Reading side chains at a minibinder interface

The target is a DUF3572 domain-containing protein from Devosia sp., possibly just one domain of it. The site is a mostly helical surface, with a leucine-rich patch bordered by polar and charged residues.

Target sequence: MQEKPFSSPDNAHQLHQGKILSEAGLGFLLNDPEELLRFMDISGYNPDSLRQALTSPELELAILSYFANNEPALLAMCANSGIKPSRFMSFVQNQGAGI

Starting minibinder, 94 residues: NEEEEEEDDEEEEREINSILKFMFDVLLDIIEVRKKEDGEPNEELEERLESYRKIIKTLIEKLSKKTNPRYKRYLKILKRLYPEIEELLERFRQ

In silico complex, binder last:
């Protein structure tokens, strides 16, 4: 445990934000089969492993990383979800995820 | 009433997770069926697609009554999945 719950007012907020952003990304993939197939190719998931990974922290990070490294998909997902792309990228860069 | 709102939030989260898992099941089956363009129709697959159609129709009706904006995202996805299921079922009935 690197941090106490008391030490950072943003710690719980950052964990919650990660789930919100990854859920928006997941919803976009549900709505775009070509993008979902591309995500699976890049991430190495197949249909069975993807079903087993739903709700896992590993899939959350994989989704965030995918959009952080694929700007056209990121812009489309953010427009669909009402998220600013700069807010998404700031979150991912602060977490050290997705390079 | 605040305690009821907290219980409702937990119930909504469980419902949303269940719907999310279901939508992935549907989408992954659609993708698999479409990869096999000359794919052999089979009775098990057709029954599964028909079951998906009925469940999606019920969920669309149920979620259309919800006011929480999270349900709007899932309602939109379900409305897109429904005609895809019907298209695949039509192929089996020819």
């Amino acid at each position: 445990m690197q941090e106490k719950p008391f030490s950072s007012p943003d710690n719980a907020h950052q964990l919650h934000q990660g789930k919100i952003l990854s859920e928006a990304g997941l919803g976009f993939l549900l709505n775009d089969p070509e993008e979902l197939l591309r995500f699976m190719d890049i991430s190495g998931y197949n249909p069975d492993s993807l079903r087993q990974a739903l709700t896992s922290p590993e899939l959350e990070l994989a989704i965030l990383s995918y959009f952080a490294n694929n700007e056209p998909a990121l812009l489309a997902m953010c427009a669909n979800s009402g998220i600013k792309p700069s807010r998404f990228m700031s979150f991912v860069q602060n977490q050290g995820a997705g390079i | 009433n605040e305690e009821e709102e907290e219980e409702d939030d937990e119930e909504e989260e469980r419902e949303i997770n269940s719907i999310l898992k279901f939508m992935f099941d549907v989408l992954l089956d659609i993708i698999e069926v479409r990869k096999k363009e000359d794919g052999e129709p089979n009775e098990e697959l057709e029954e599964r697609l028909e079951s998906y159609r009925k469940i999606i129709k019920t969920l669309i009706e149920k979620l259309s009554k919800k006011t929480n904006p999270r349900y709007k995202r899932y309602l939109k996805i379900l409305k897109r999945l429904y005609p895809e299921i019907e298209e695949l079922l039509e192929r089996f009935r020819q």

Every structure and binding outcome here is computed, and none comes from a measurement. The binder meets the target through its first and third helices. Each step makes one substitution in the reference, the best design so far, which is initially the starting design.

Q: Binder Arg73, in the third helix, grazes target Glu23 and Ala24. Do the predictions give Arg73His priority?

A: Not particularly; predicted binding is about unchanged. Histidine makes no lasting target contact, so the arginine probably contributes little. The reference stays.

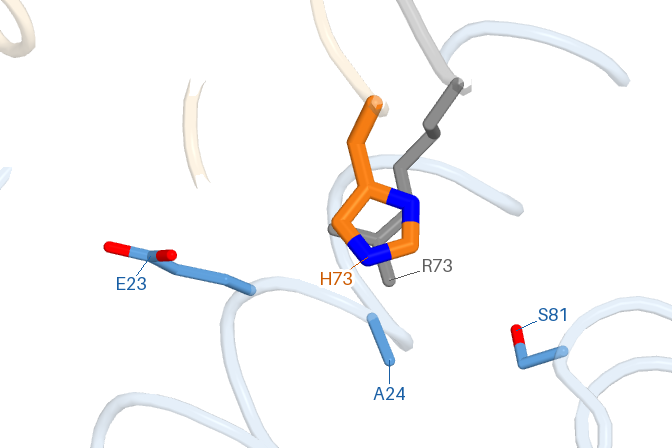
Arg73His near target Glu23, Ala24 and Ser81, with the old side chain gray, the new one orange and target residues blue. Only one of the repeated predictions is pictured each time, with dashes for its possible hydrogen bonds; a bond that most other predictions lack is treated as absent in the text.

Q: Binder Phe24, in the first helix, rests against target Leu26, Leu30, Leu36, Leu50 and Leu54. Is Phe24Asn expected to bind worse?

A: Yes, worse, and the binder can no longer be placed reliably. A small polar amide is probably a poor partner for leucines, which offer no side-chain hydrogen bonds to replace those it makes with water.

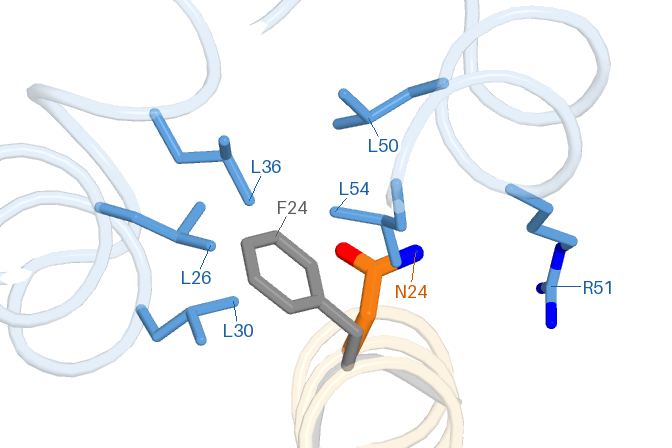
Phe24Asn among target Leu26, Leu30, Leu36, Leu50 and Leu54.

Q: Binder Leu28, a helical turn further on, lies against target Pro47. Is predicted binding better or worse after Leu28Lys?

A: Worse, apparently, with no dependable bound arrangement. Lysine may be unwelcome because it brings a charge to the nonpolar surface around the proline.

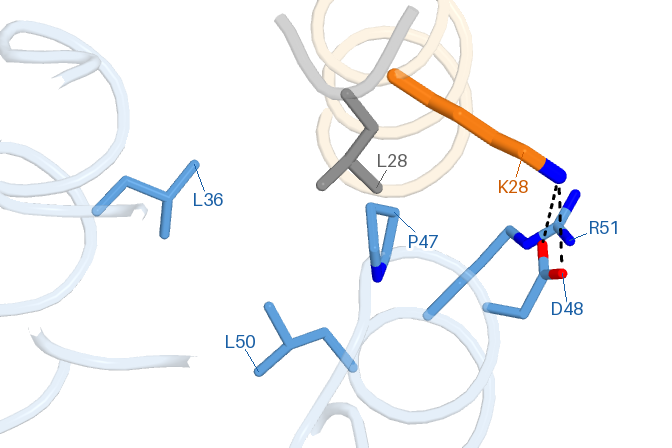
Leu28Lys near target Leu36, Pro47, Leu50 and Arg51.

Q: Binder Arg73 only brushes target Glu23 and Ala24. Would ordering Arg73Tyr be expected to give a better binder?

A: No, an equivalent one, so the reference stays. Tyrosine lies against target Gly27 and hydrogen-bonds to Asn80 and the backbone of Gly27 and Phe28. These bonds may merely replace bonds to water, bringing little net gain.

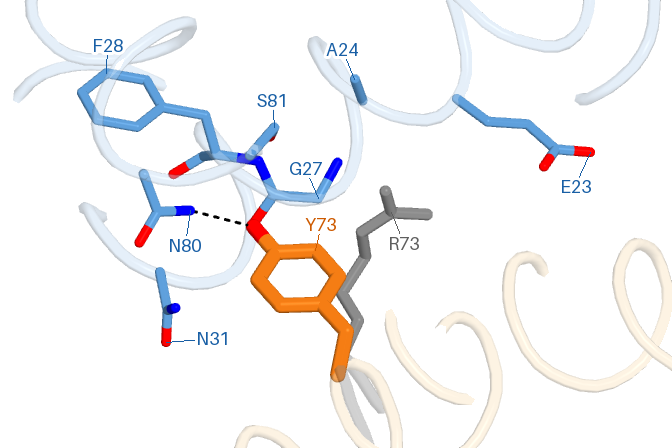
Arg73Tyr near target Gly27, Phe28 and Asn80.

Q: Binder Arg70, in the third helix, forms a salt bridge with target Glu23. True or false: Arg70Lys binds less tightly in the prediction.

A: False; modelled binding is roughly equal. Lysine keeps the salt bridge, suggesting that either positive side chain serves. The reference retains arginine.

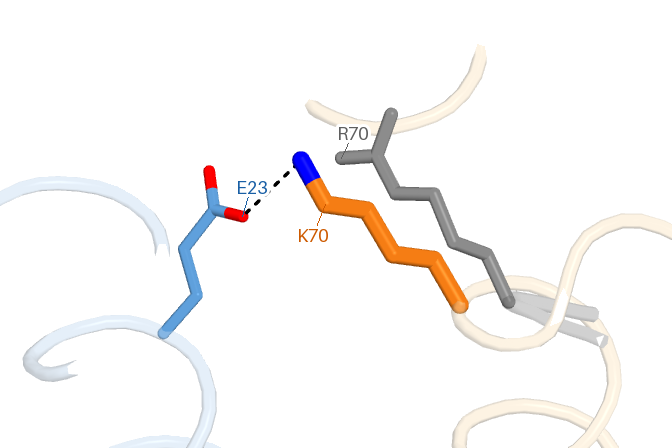
Arg70Lys beside target Glu23.

Q: Binder Ile31, in the first helix, sits against target Pro33 and Leu37. Should Ile31Lys be prioritized?

A: No; predicted binding falls sharply, and the binder's position becomes uncertain. The likely cost is trading a nonpolar cover for these residues for a charge that prefers water.

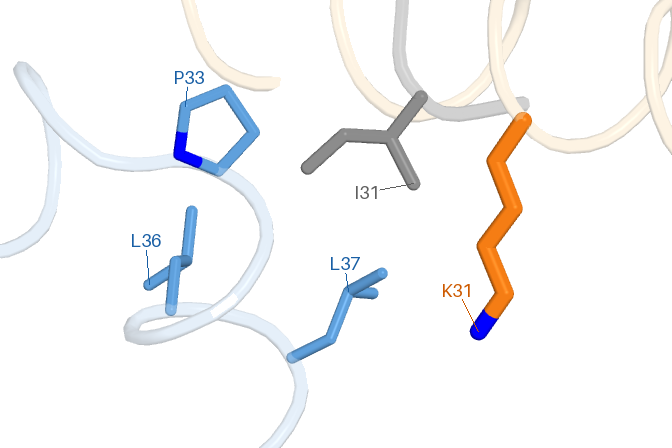
Ile31Lys near target Pro33, Leu36 and Leu37.

Q: Binder Leu27, in the first helix, contacts target Leu30, Pro33 and Leu36. Is Leu27Tyr predicted to bind worse?

A: Yes, worse. Tyrosine touches the same residues, so the contacts alone do not explain the loss. Its larger ring and polar hydroxyl may fit less comfortably.

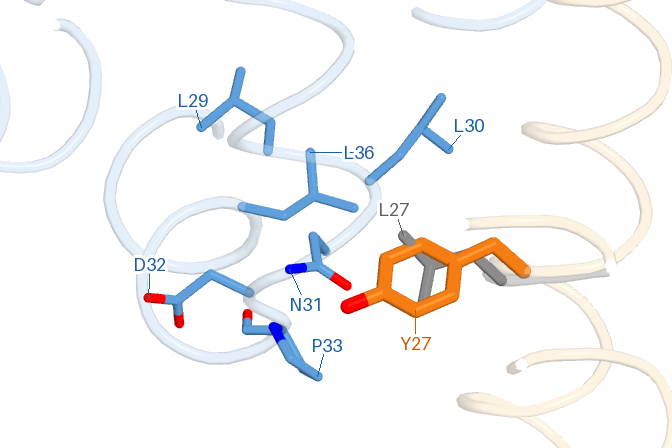
Leu27Tyr beside target Leu30, Pro33 and Leu36.

Q: Binder Leu28 leans on target Pro47. Does modelled binding get better or worse with Leu28Phe?

A: Better, and this becomes the reference. Phenylalanine keeps target Pro47 and also reaches Leu36, Met40 and Leu50. The ring probably fills nonpolar space that leucine leaves open, a reading that also fits the loss with charged lysine.

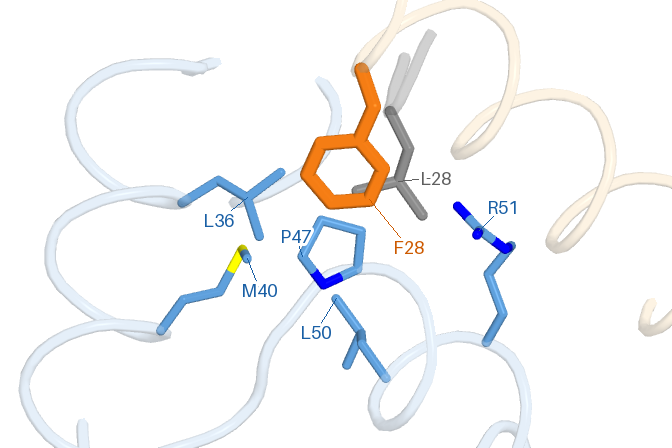
Leu28Phe among target Leu36, Met40, Pro47 and Leu50.

Q: Binder Leu20, in the first helix, meets target Leu26. Would ordering Leu20Tyr give a better predicted binder?

A: No, a worse one. Tyrosine touches target Leu30 as well as Leu26, but the added reach brings no benefit. Its bulk or its hydroxyl may sit awkwardly against these leucines.

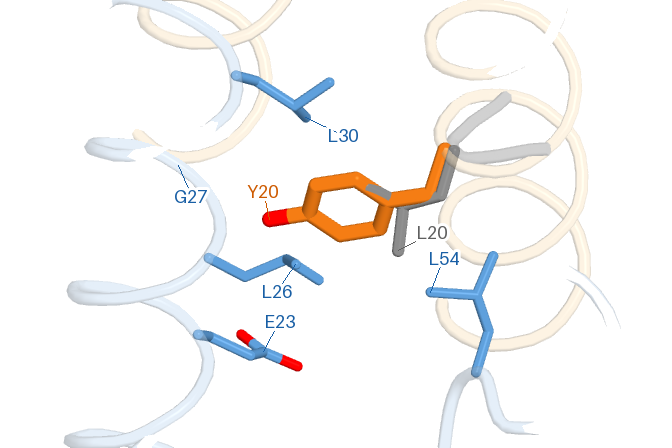
Leu20Tyr near target Leu26, Leu30 and Leu54.

Q: Binder Arg80, in the third helix, lies along target Asn31 and hydrogen-bonds to it. True or false: Arg80Ile is computed to bind less tightly.

A: True, computed binding weakens. Isoleucine only skims Asn31 and has no side-chain donor, so losing both reach and the hydrogen bond is the likely cause.

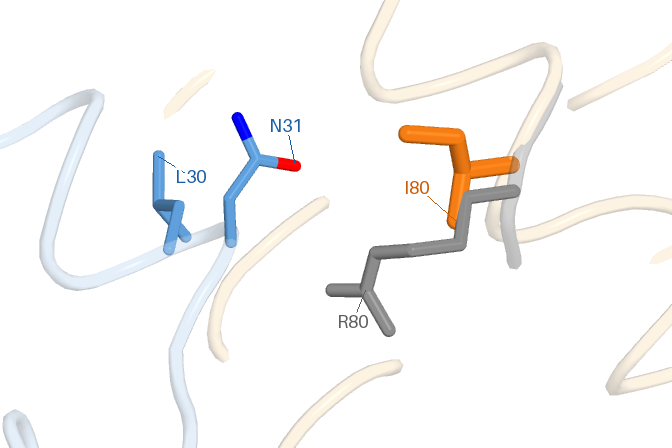
Arg80Ile near target Leu30 and Asn31.

Q: Binder Ile31 covers target Pro33 and Leu37. Does Ile31Val deserve priority?

A: No; predicted binding falls. Valine, one carbon smaller, loses target Leu37 and hardly reaches Pro33. Together with the lysine result, this suggests the position needs both nonpolar character and sufficient length.

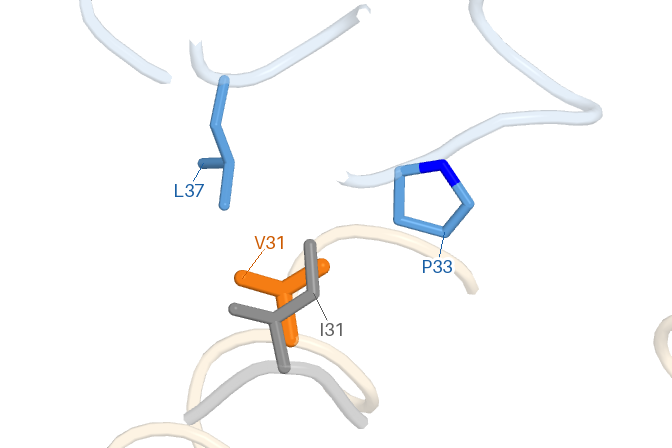
Ile31Val beside target Pro33 and Leu37.

Q: Binder Phe24 nestles among target Leu26, Leu30, Leu36, Leu50 and Leu54. Is Phe24Pro expected to bind worse?

A: Yes, far worse, with no trustworthy placement on the target. Proline gives up the large side chain and lacks the backbone hydrogen that a helix uses, so it may both empty the leucine pocket and distort the first helix.

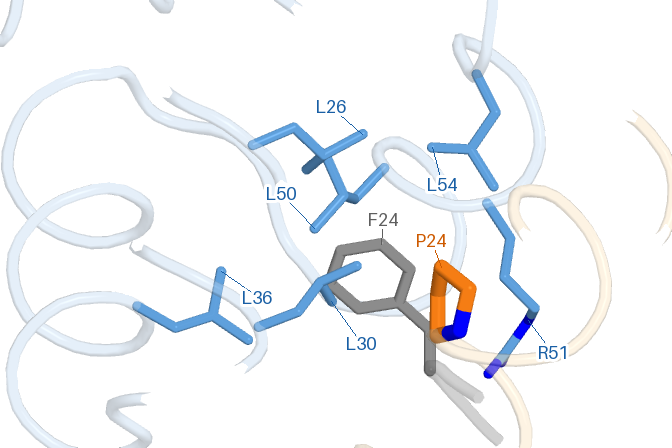
Phe24Pro among target Leu26, Leu30, Leu36, Leu50 and Leu54.

Q: Binder Ile77, in the third helix, sits over target Gly27 and Leu30. Is predicted binding better or worse after Ile77Phe?

A: Worse. The ring meets target Leu30 and Asn31 but leaves Gly27. Elsewhere, binder Tyr74 gains a hydrogen bond to target Glu23, while binder Leu27 loses target Pro33. Glycine lets a partner approach closely, and the larger ring may disturb that fit.

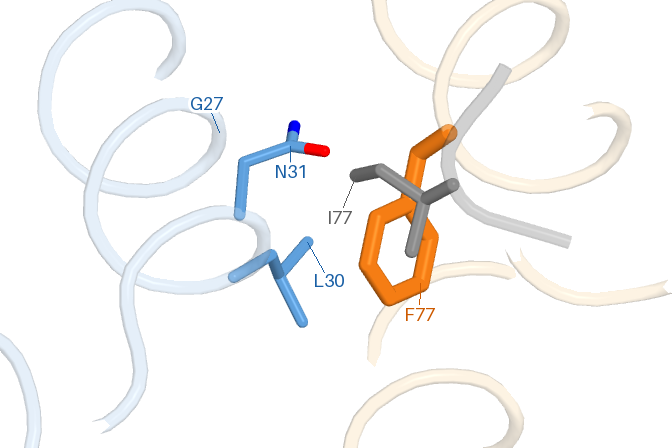
Ile77Phe near target Gly27, Leu30 and Asn31.

Q: Binder Phe24 occupies the pocket of target Leu26, Leu30, Leu36, Leu50 and Leu54. Would ordering Phe24Trp be expected to yield a better binder?

A: No, a worse one. Tryptophan touches the same leucines, and binder Asp25 gains close contact with target Arg51, so no lost contact accounts for it. The double ring may be too large for the pocket.

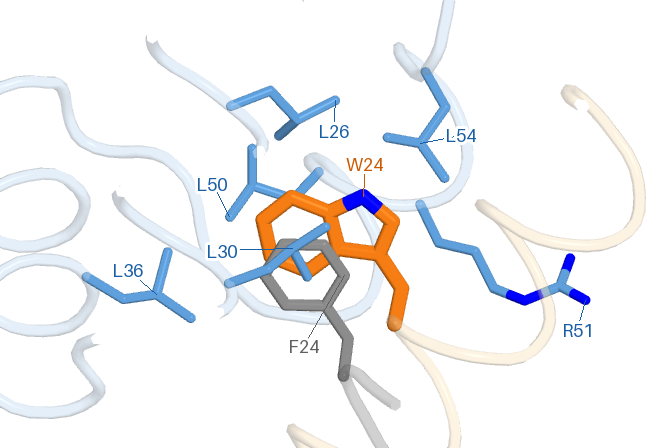
Phe24Trp among target Leu26, Leu30, Leu36, Leu50, Arg51 and Leu54.

Q: Binder Tyr74, in the third helix, has only a glancing contact with target Glu23. True or false: Tyr74Phe binds less tightly in the prediction.

A: False; it is predicted to bind more tightly and joins Leu28Phe in the reference. Phenylalanine holds no consistent target contact here, although binder Arg70 now rests against target Ile20. The benefit may be indirect, with removal of the hydroxyl letting neighbouring side chains settle differently.

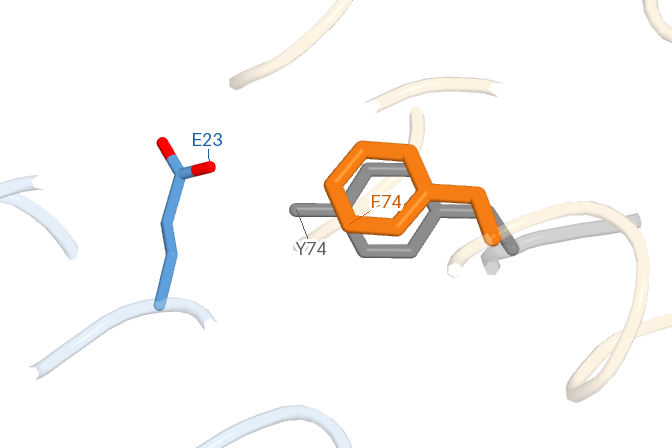
Tyr74Phe near target Glu23.

Q: Binder Phe24 still contacts target Leu26, Leu30, Leu36, Leu50 and Leu54. Should Phe24Ile move up the list of binders to make?

A: There is no particular reason; predicted binding is similar, and the reference keeps phenylalanine. Isoleucine meets target Leu50, Arg51 and Leu54. Binder Lys76 gains a hydrogen bond to target Asn80, and binder Ile77 reaches target Asn31. Meanwhile, binder Glu13 loses its salt bridge to target Lys19, and binder Asn17 and Met23 lose target Thr55 and Leu30, respectively. This rearrangement may offset the smaller side chain, so a ring appears not to be essential.

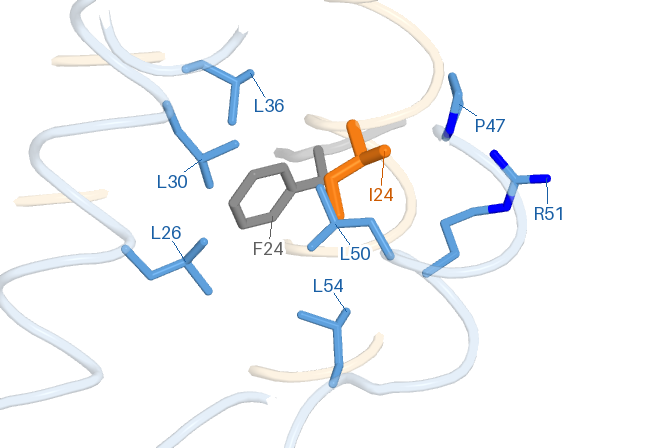
Phe24Ile near target Leu50, Arg51 and Leu54.

Q: Binder Ile16, in the first helix, just reaches target Glu23. Is Ile16Tyr predicted to bind worse?

A: Yes, worse. Tyrosine lies more fully against Glu23, and binder Ile31 and Arg73 pick up target Leu37 and Gly27, respectively, but binder Arg70 loses target Ile20. The ring may crowd the area around Glu23, though the contacts give no clear explanation.

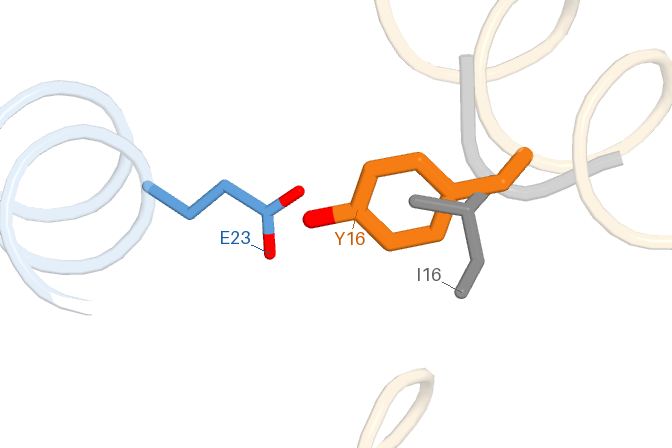
Ile16Tyr beside target Glu23.

Q: Binder Ile16 again starts from its faint contact with target Glu23. Is modelled binding better or worse after Ile16Leu?

A: Better, so it enters the reference. Leucine itself still only grazes Glu23, but binder Asn17 gains a hydrogen bond to target Lys19, and binder Leu20 reaches target Leu54. Leucine generally favors helices more than isoleucine does, and may help this stretch settle without tyrosine's bulk.

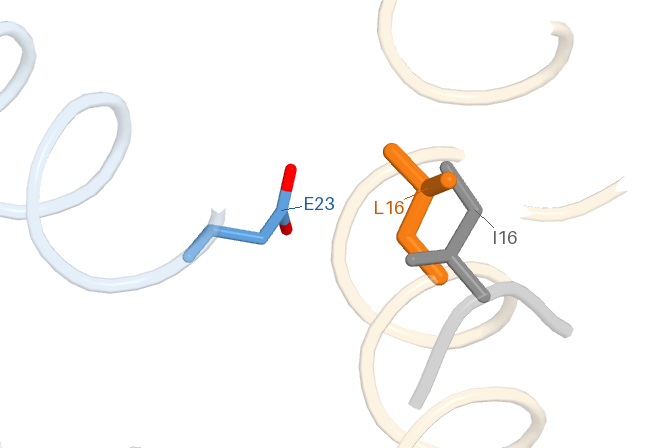
Ile16Leu beside target Glu23.

Q: Binder Phe24 spans target Leu26, Leu30, Leu36, Leu50 and Leu54. Would ordering Phe24Leu give a better predicted binder?

A: No, a worse one, and phenylalanine stays. Leucine keeps only target Leu30, Leu50 and Leu54. Binder Leu27 and Arg73 gain target Leu36 and Gly27, respectively, but binder Met23 loses target Leu30. Binder Glu13 and Asn17 both lose target Lys19, and Glu13 ends up near the like-charged target Glu23. Since equally sized isoleucine is tolerated, shape and the accompanying shifts probably matter more than volume alone.

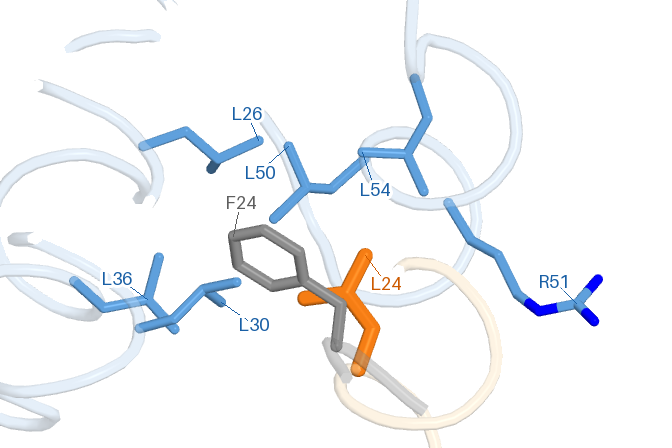
Phe24Leu among target Leu26, Leu30, Leu36, Leu50 and Leu54.

The best design overall carries Ile16Leu + Leu28Phe + Tyr74Phe. It is predicted to bind far better than the starting design, with a confidently modelled interface.

Final sequence: NEEEEEEDDEEEERELNSILKFMFDVLFDIIEVRKKEDGEPNEELEERLESYRKIIKTLIEKLSKKTNPRYKRFLKILKRLYPEIEELLERFRQ

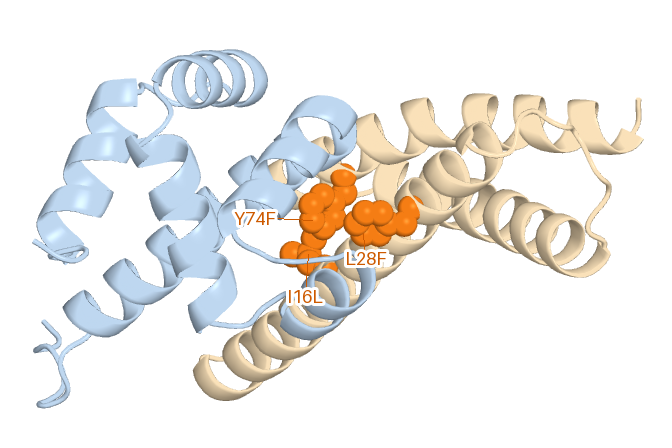
The final complex, with the target pale blue, the binder pale orange and the side chains changed from the start as orange spheres.

The predictions favor a well-fitted nonpolar face on the binder's first helix. Phe24 sits at its centre among the target's leucines, with isoleucine the only comparable replacement tried. Phe28 extends it over target Leu36, Met40, Pro47 and Leu50. Around them, leucine is preferred at binder positions 16, 20 and 27, and isoleucine at 77 and 31, although Ile31 makes no firm contact in the final model.

At the polar rim, the predictions favor arginine or lysine at binder position 70 for target Glu23, and Arg80 for target Asn31. Phenylalanine is preferred to tyrosine at binder position 74 and does lie against target Glu23 in the final model. Binder position 73 is tolerant. Binder Asn17 with target Lys19, and binder Asp25 with target Arg51, complete the rim, though neither binder residue is varied.

The predictions argue against lysine at binder positions 28 and 31, asparagine, proline or leucine at 24, valine at 31, and larger rings at 16, 20, 24, 27 and 77. Extra bulk is favored only at position 28, where there appears to be nonpolar space waiting to be filled.